Edits to a nanobody against an Acidobacteriota anti-sigma factor antagonist

The target was an anti-sigma factor antagonist from an Acidobacteriota bacterium.

Target sequence: MIVGERRIGDVTVLDLKGRLVFDEGDAVLREHINALVEGGRTHIVLNLLDVTYVDSCGIGVLVSKFVSLRRKGGDLRLVHVTPRSRRLMEITKLMDVFRIFESEAEAIASFSGEPAA

Starting nanobody, numbered sequentially along the chain: QVQLQESGGGLVQPGGSLRLSCAASGRTDSDASMGWFRQAPGKGREFVASIFLNDGDTDYTDSVKGRFTISRDNAKNTMYLQMNNLKPEDTATYYCARGYFEPGIDPLKLFLHWGQGTQVTVSS

All structures and changes in binding were computed predictions, not laboratory measurements.

1. With F101G, predicted binding came out far weaker than for the starting design, which served as the first reference. Binder F101, in CDR3, had only grazed target V67 and R71, yet the mutant could not be placed reliably. Such light contacts do not explain the loss; glycine may have made the loop too flexible.

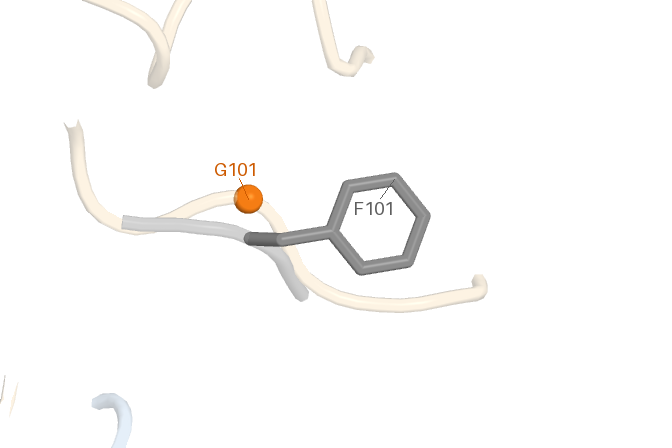
F101G, with no target residue near enough to draw; close-ups show old side chains in gray, new ones in orange and target residues in blue. Only one of the repeated predictions is pictured each time, with dashes for its possible hydrogen bonds; the text counts only contacts that most of the models share.

2. Much weaker binding was computed for D29S+D31G+F101V. In the reference, CDR1 residues D29 and D31 formed salt bridges with target R30 and K65, respectively. The mutant had no dependable binding mode. Removing both charges was a plausible cause, although the ring at binder position 101 was also lost.

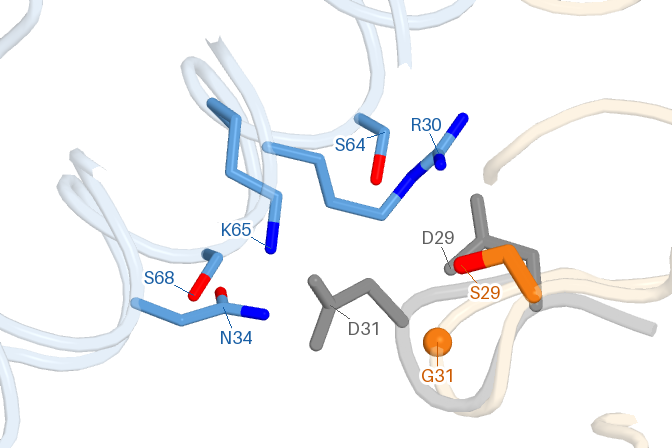
D29S and D31G beside target R30, S64, K65 and S68.

3. Prediction placed S33T+F101W+K109L far below the reference. The edits removed the lysine that paired with target D96 and enlarged two side chains at the fringe of target R71. No convincing complex emerged, and the effects of charge and bulk could not be separated.

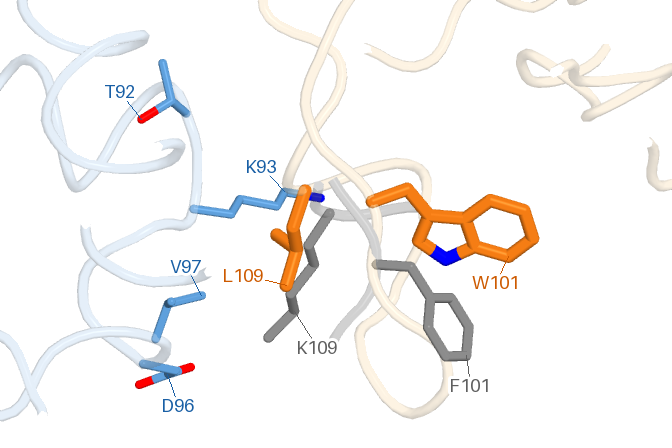
K109L and F101W, with target T92, K93, D96 and V97.

4. Next to the reference, the L110Y mutant was predicted to bind far worse. Binder L110 had rested against target V97, and with tyrosine the nanobody's position became uncertain. A rigid ring with a polar tip may have fitted this nonpolar patch poorly.

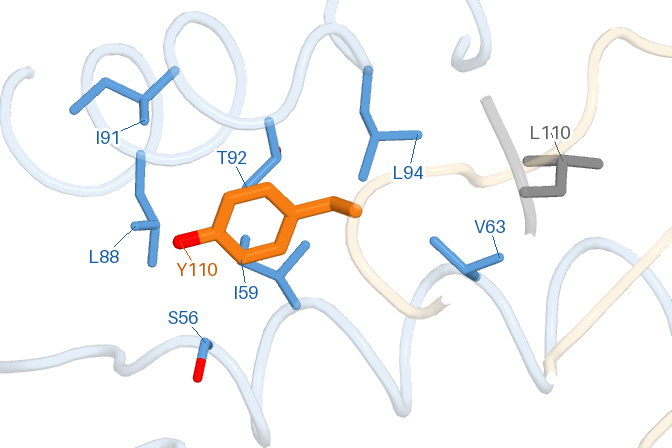
L110Y laid onto the reference pose, near target I59, V63, L88, I91 and L94.

5. The modelled affinity of D31G+S33Y+Y100F trailed that of the reference by a wide margin. Binder D31 had engaged target K65 and S68, while binder Y100 lay across target V63, S64 and V67. Without a reliable structure, the lost charge, added bulk and missing hydroxyl all remained possible causes.

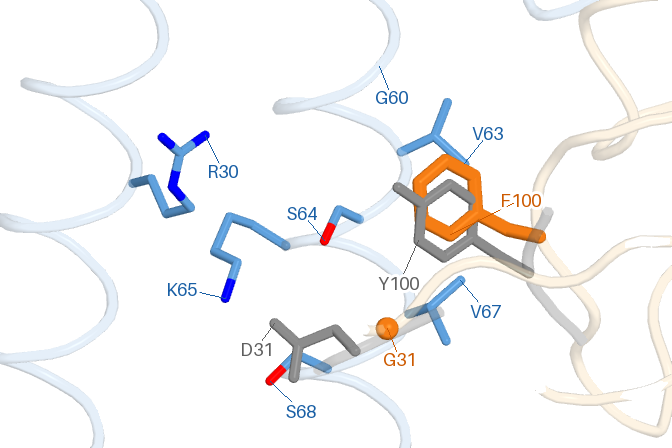
Y100F and D31G among target V63, S64, K65, V67 and S68.

6. L112K was expected to raise affinity for the target. The CDR3 leucine had made no lasting contact, whereas the lysine formed a hydrogen bond to the backbone of target T92. Its long side chain and terminal amine probably supplied the reach and the donor that leucine lacked. This mutant became the reference.

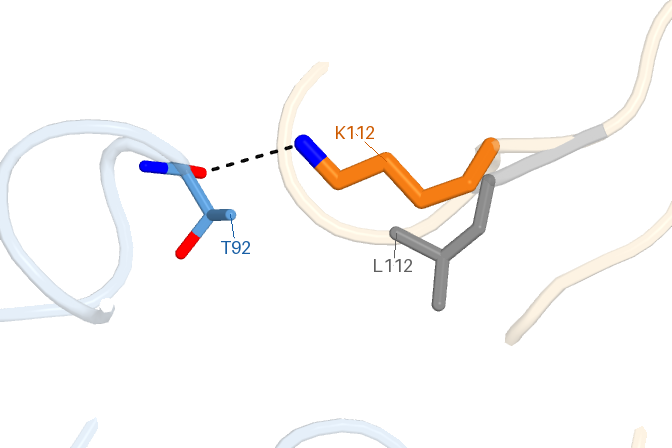
L112K beside target T92.

7. With R27N+D29T+Y100N, computed binding was far weaker than for the new reference. Binder R27 had leaned on target F22, and binder D29 had bonded to target R30 and S64. The mutant found no clear placement, perhaps because threonine could not form the salt bridge and asparagine could not cover the target helix as binder Y100 had.

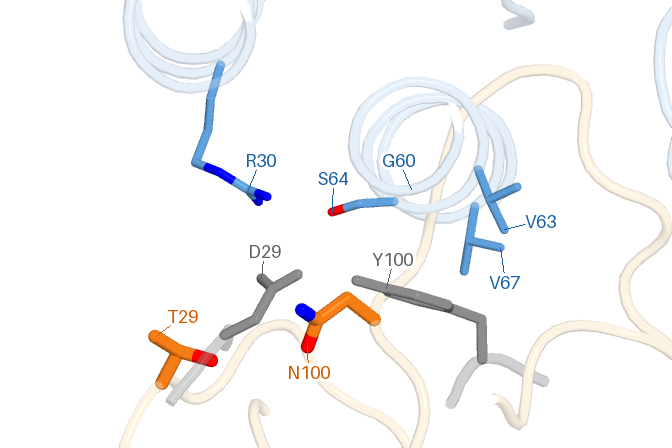
Y100N and D29T laid onto the reference pose, with target R30, V63, S64 and V67.

8. Tighter binding was computed for F52Y+F101Y+K109I. Both tyrosines kept the contacts of the phenylalanines they replaced, with binder Y52 lying against target R71. Binder position 109 exchanged its salt bridge to target D96 for packing against target K93, where isoleucine may have suited the lysine's hydrocarbon stem. No edit was tested alone, and all three entered the reference.

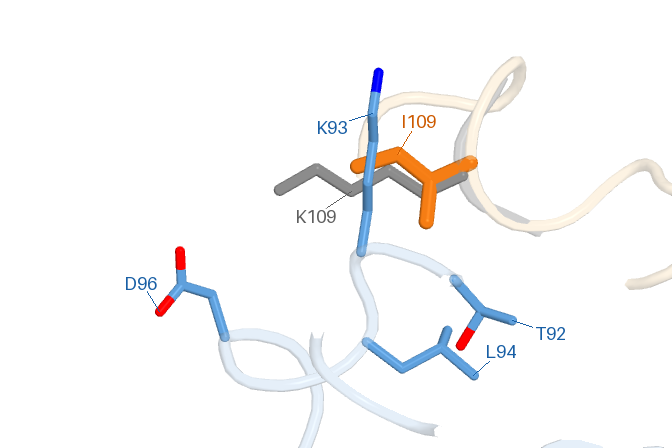
K109I near target T92, K93, L94 and D96.

9. In the prediction, R27Y+Y52S+D57G ranked far below the reference. Binder S52 only brushed target R71, binder G57 lost the salt bridge to it, and binder Y27 made no stable contact. Binder D31 gained a salt bridge and a backbone hydrogen bond to that arginine, but these apparently did not offset the weakened hold of CDR2.

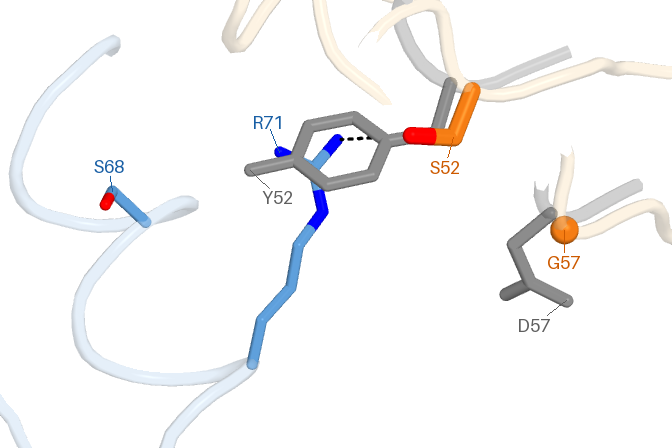
Y52S and D57G beside target S68 and R71.

10. Compared with the reference, D57Q+E102D+L110T was modelled as binding much worse. Binder Q57 reduced the salt bridge with target R71 to a hydrogen bond. The shorter binder D102 still paired with target R70 but no longer packed against it or target F66, suggesting that charge alone was insufficient there. New contacts, including binder T110 against target V63, did not rescue the mutant.

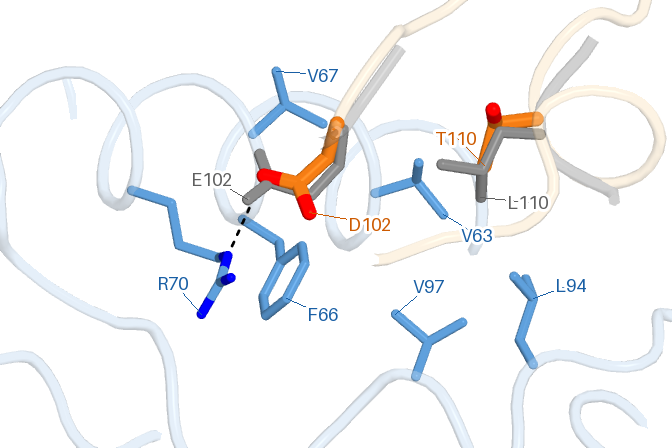
E102D and L110T, with target V63, F66, R70, L94 and V97.

11. The predicted affinity of N54D+D55N+E102L exceeded that of the reference. Binder positions 54 and 55, previously unengaged, formed a salt bridge and a hydrogen bond, respectively, with target R71, while binder D57 lost its bridge. Binder L102 gave up the ion pair with target R70 but packed against F66, V67 and R70, a helical surface that plausibly favored a nonpolar partner. The edits shared the credit and were carried forward together.

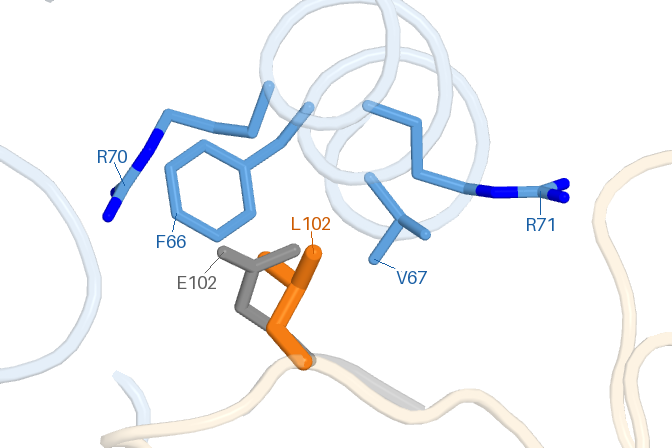
E102L among target F66, V67, R70 and R71.

12. With D31Y+Y100H+L110M, modelled binding came out far weaker than for the updated reference. Binder D31 had paired with target K65 and hydrogen-bonded to target S68. Loss of that acid, or the smaller, more polar ring at binder position 100, could have been responsible, but the complex was too uncertain to tell.

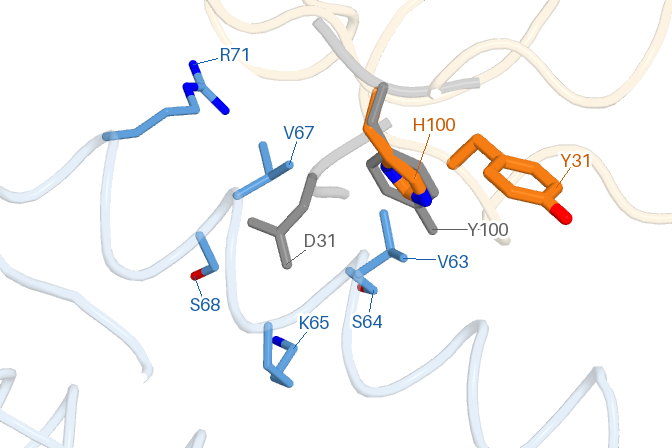
Y100H and D31Y laid onto the reference pose, near target V63, S64, K65, V67 and S68.

13. The calculation for Y100W gave much weaker binding. Tryptophan covered the same target residues as tyrosine, V63, S64 and V67, but the hydrogen bonds from binder D29 to target S64 and from binder D31 to target S68 disappeared. The larger ring may have nudged CDR1 out of position, so that a preserved local contact came at its neighbors' expense.

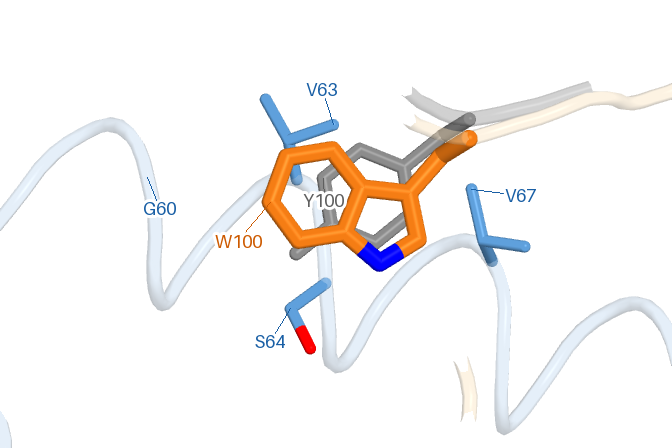
Y100W beside target G60, V63, S64 and V67.

14. Modelling put L102Y+I105K+L110P far below the reference. Binder L102 and I105 had both sat against target F66, with the isoleucine also reaching target V97. The mutant yielded no trustworthy arrangement. Extra bulk, a charge on this hydrophobic patch or proline's constraint on the CDR3 backbone could each have contributed.

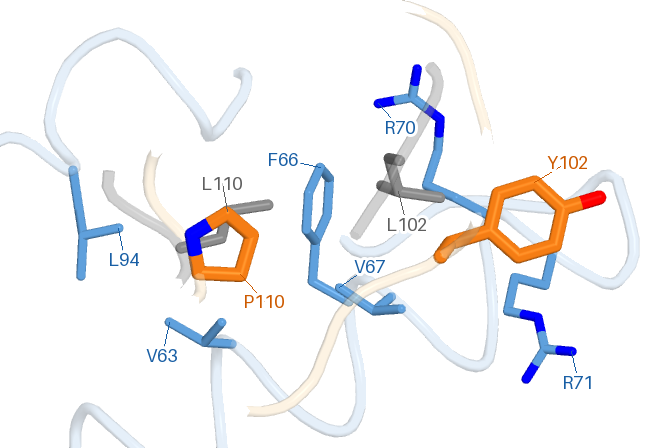
L102Y and L110P laid onto the reference pose, with target V63, F66, V67, R70 and L94.

15. Relative to the reference, D31L+D54Y+N55G was predicted to bind much worse. The edits removed the acids that paired with target K65 and R71, along with the amide that bonded to R71. No well-defined complex remained, consistent with a need for polar partners at these basic residues.

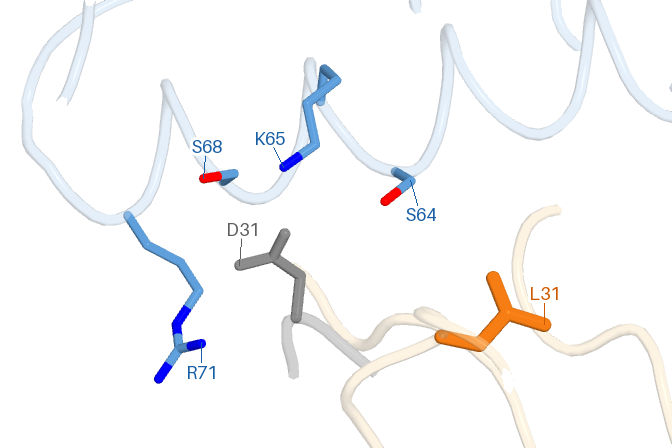
D31L laid onto the reference pose, near target S64, K65, S68 and R71.

16. The computed affinity of Y52N+N55T+L102I fell far short of that of the reference. Binder Y52 and N55 had both held target R71, and the mutant could not be positioned with confidence. The arginine may have lost support, or isoleucine, which branches nearer the backbone than leucine, may have fitted poorly against target F66 and V67.

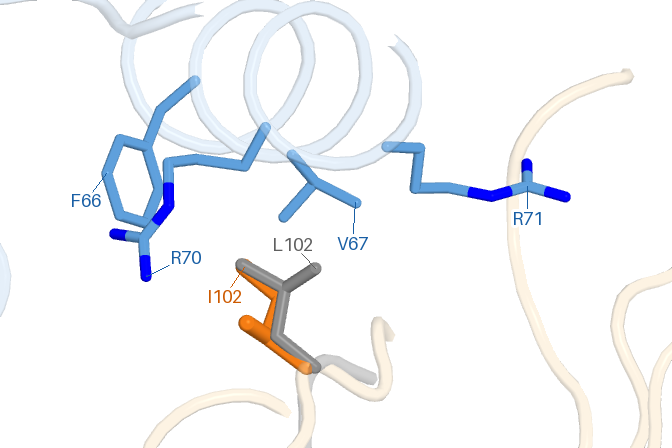
L102I laid onto the reference pose, among target F66, V67, R70 and R71.

17. Y52E+L102S+I109V was expected to lower affinity sharply. Binder E52 gained a salt bridge to target R71, but binder D54 lost its own. The smaller binder S102 and V109 made only glancing contacts, and the CDR1 hydrogen bonds to target S64 and S68 vanished. The mutant appeared to have surrendered packing for no net gain in charge pairing.

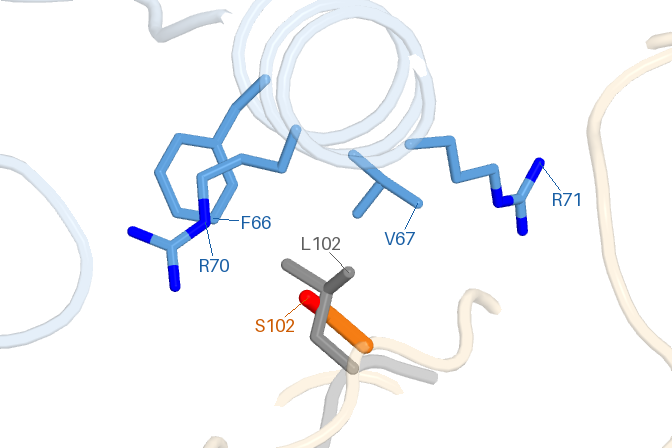
L102S beside target F66, V67, R70 and R71.

18. With I109D, predicted binding came out far weaker than for the reference. Aspartate lost the packing against target K93 and only skimmed target L94, while binder L110 replaced binder I105 against target V97. A short acid probably suited this site poorly, offering little nonpolar surface and possibly repelling target D96, the partner of the original lysine.

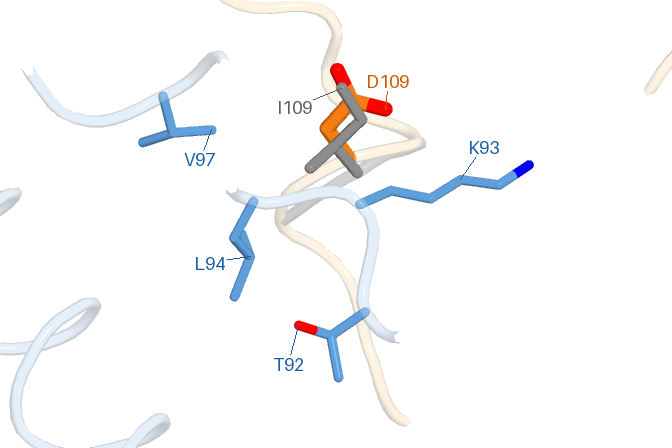
I109D near target T92, K93, L94 and V97.

The best design was mutant 11, which carried F52Y+N54D+D55N+F101Y+E102L+K109I+L112K and was predicted to bind far better than the starting nanobody.

Final sequence: QVQLQESGGGLVQPGGSLRLSCAASGRTDSDASMGWFRQAPGKGREFVASIYLDNGDTDYTDSVKGRFTISRDNAKNTMYLQMNNLKPEDTATYYCARGYYLPGIDPLILFKHWGQGTQVTVSS

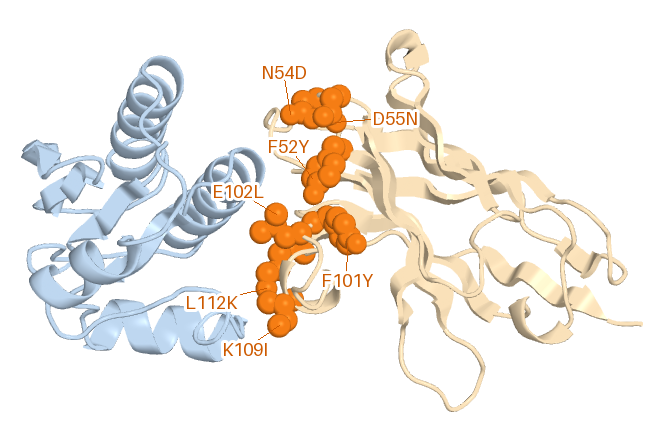
The final complex, with the target in pale blue, the binder in pale orange and side chains that differ from the start as orange spheres.

The predictions favored polar partners for the basic residues on the target's helices. Binder D29 and D31 paired with target R30 and K65 and hydrogen-bonded to target S64 and S68. Target R71 was held by a ring, an acid and an amide, supplied by binder Y52, D54 and N55.

In CDR3, the predictions favored close packing: binder Y100 on target V63, S64 and V67, binder L102 and I105 around target F66, and binder I109 against target K93. They also favored keeping leucine at binder position 110 and phenylalanine or tyrosine at 101, despite their light contacts in the final design. Binder K112, which reached the backbone of target T92, was the only gain traced to a single edit.

The clearest changes to avoid in the binder were tryptophan at 100, glycine at 101, aspartate at 109 and tyrosine at 110, each of which alone greatly weakened predicted binding. Mutants that removed the CDR1 acids or the ring at binder position 52 also fared poorly, although that evidence came only from combined edits.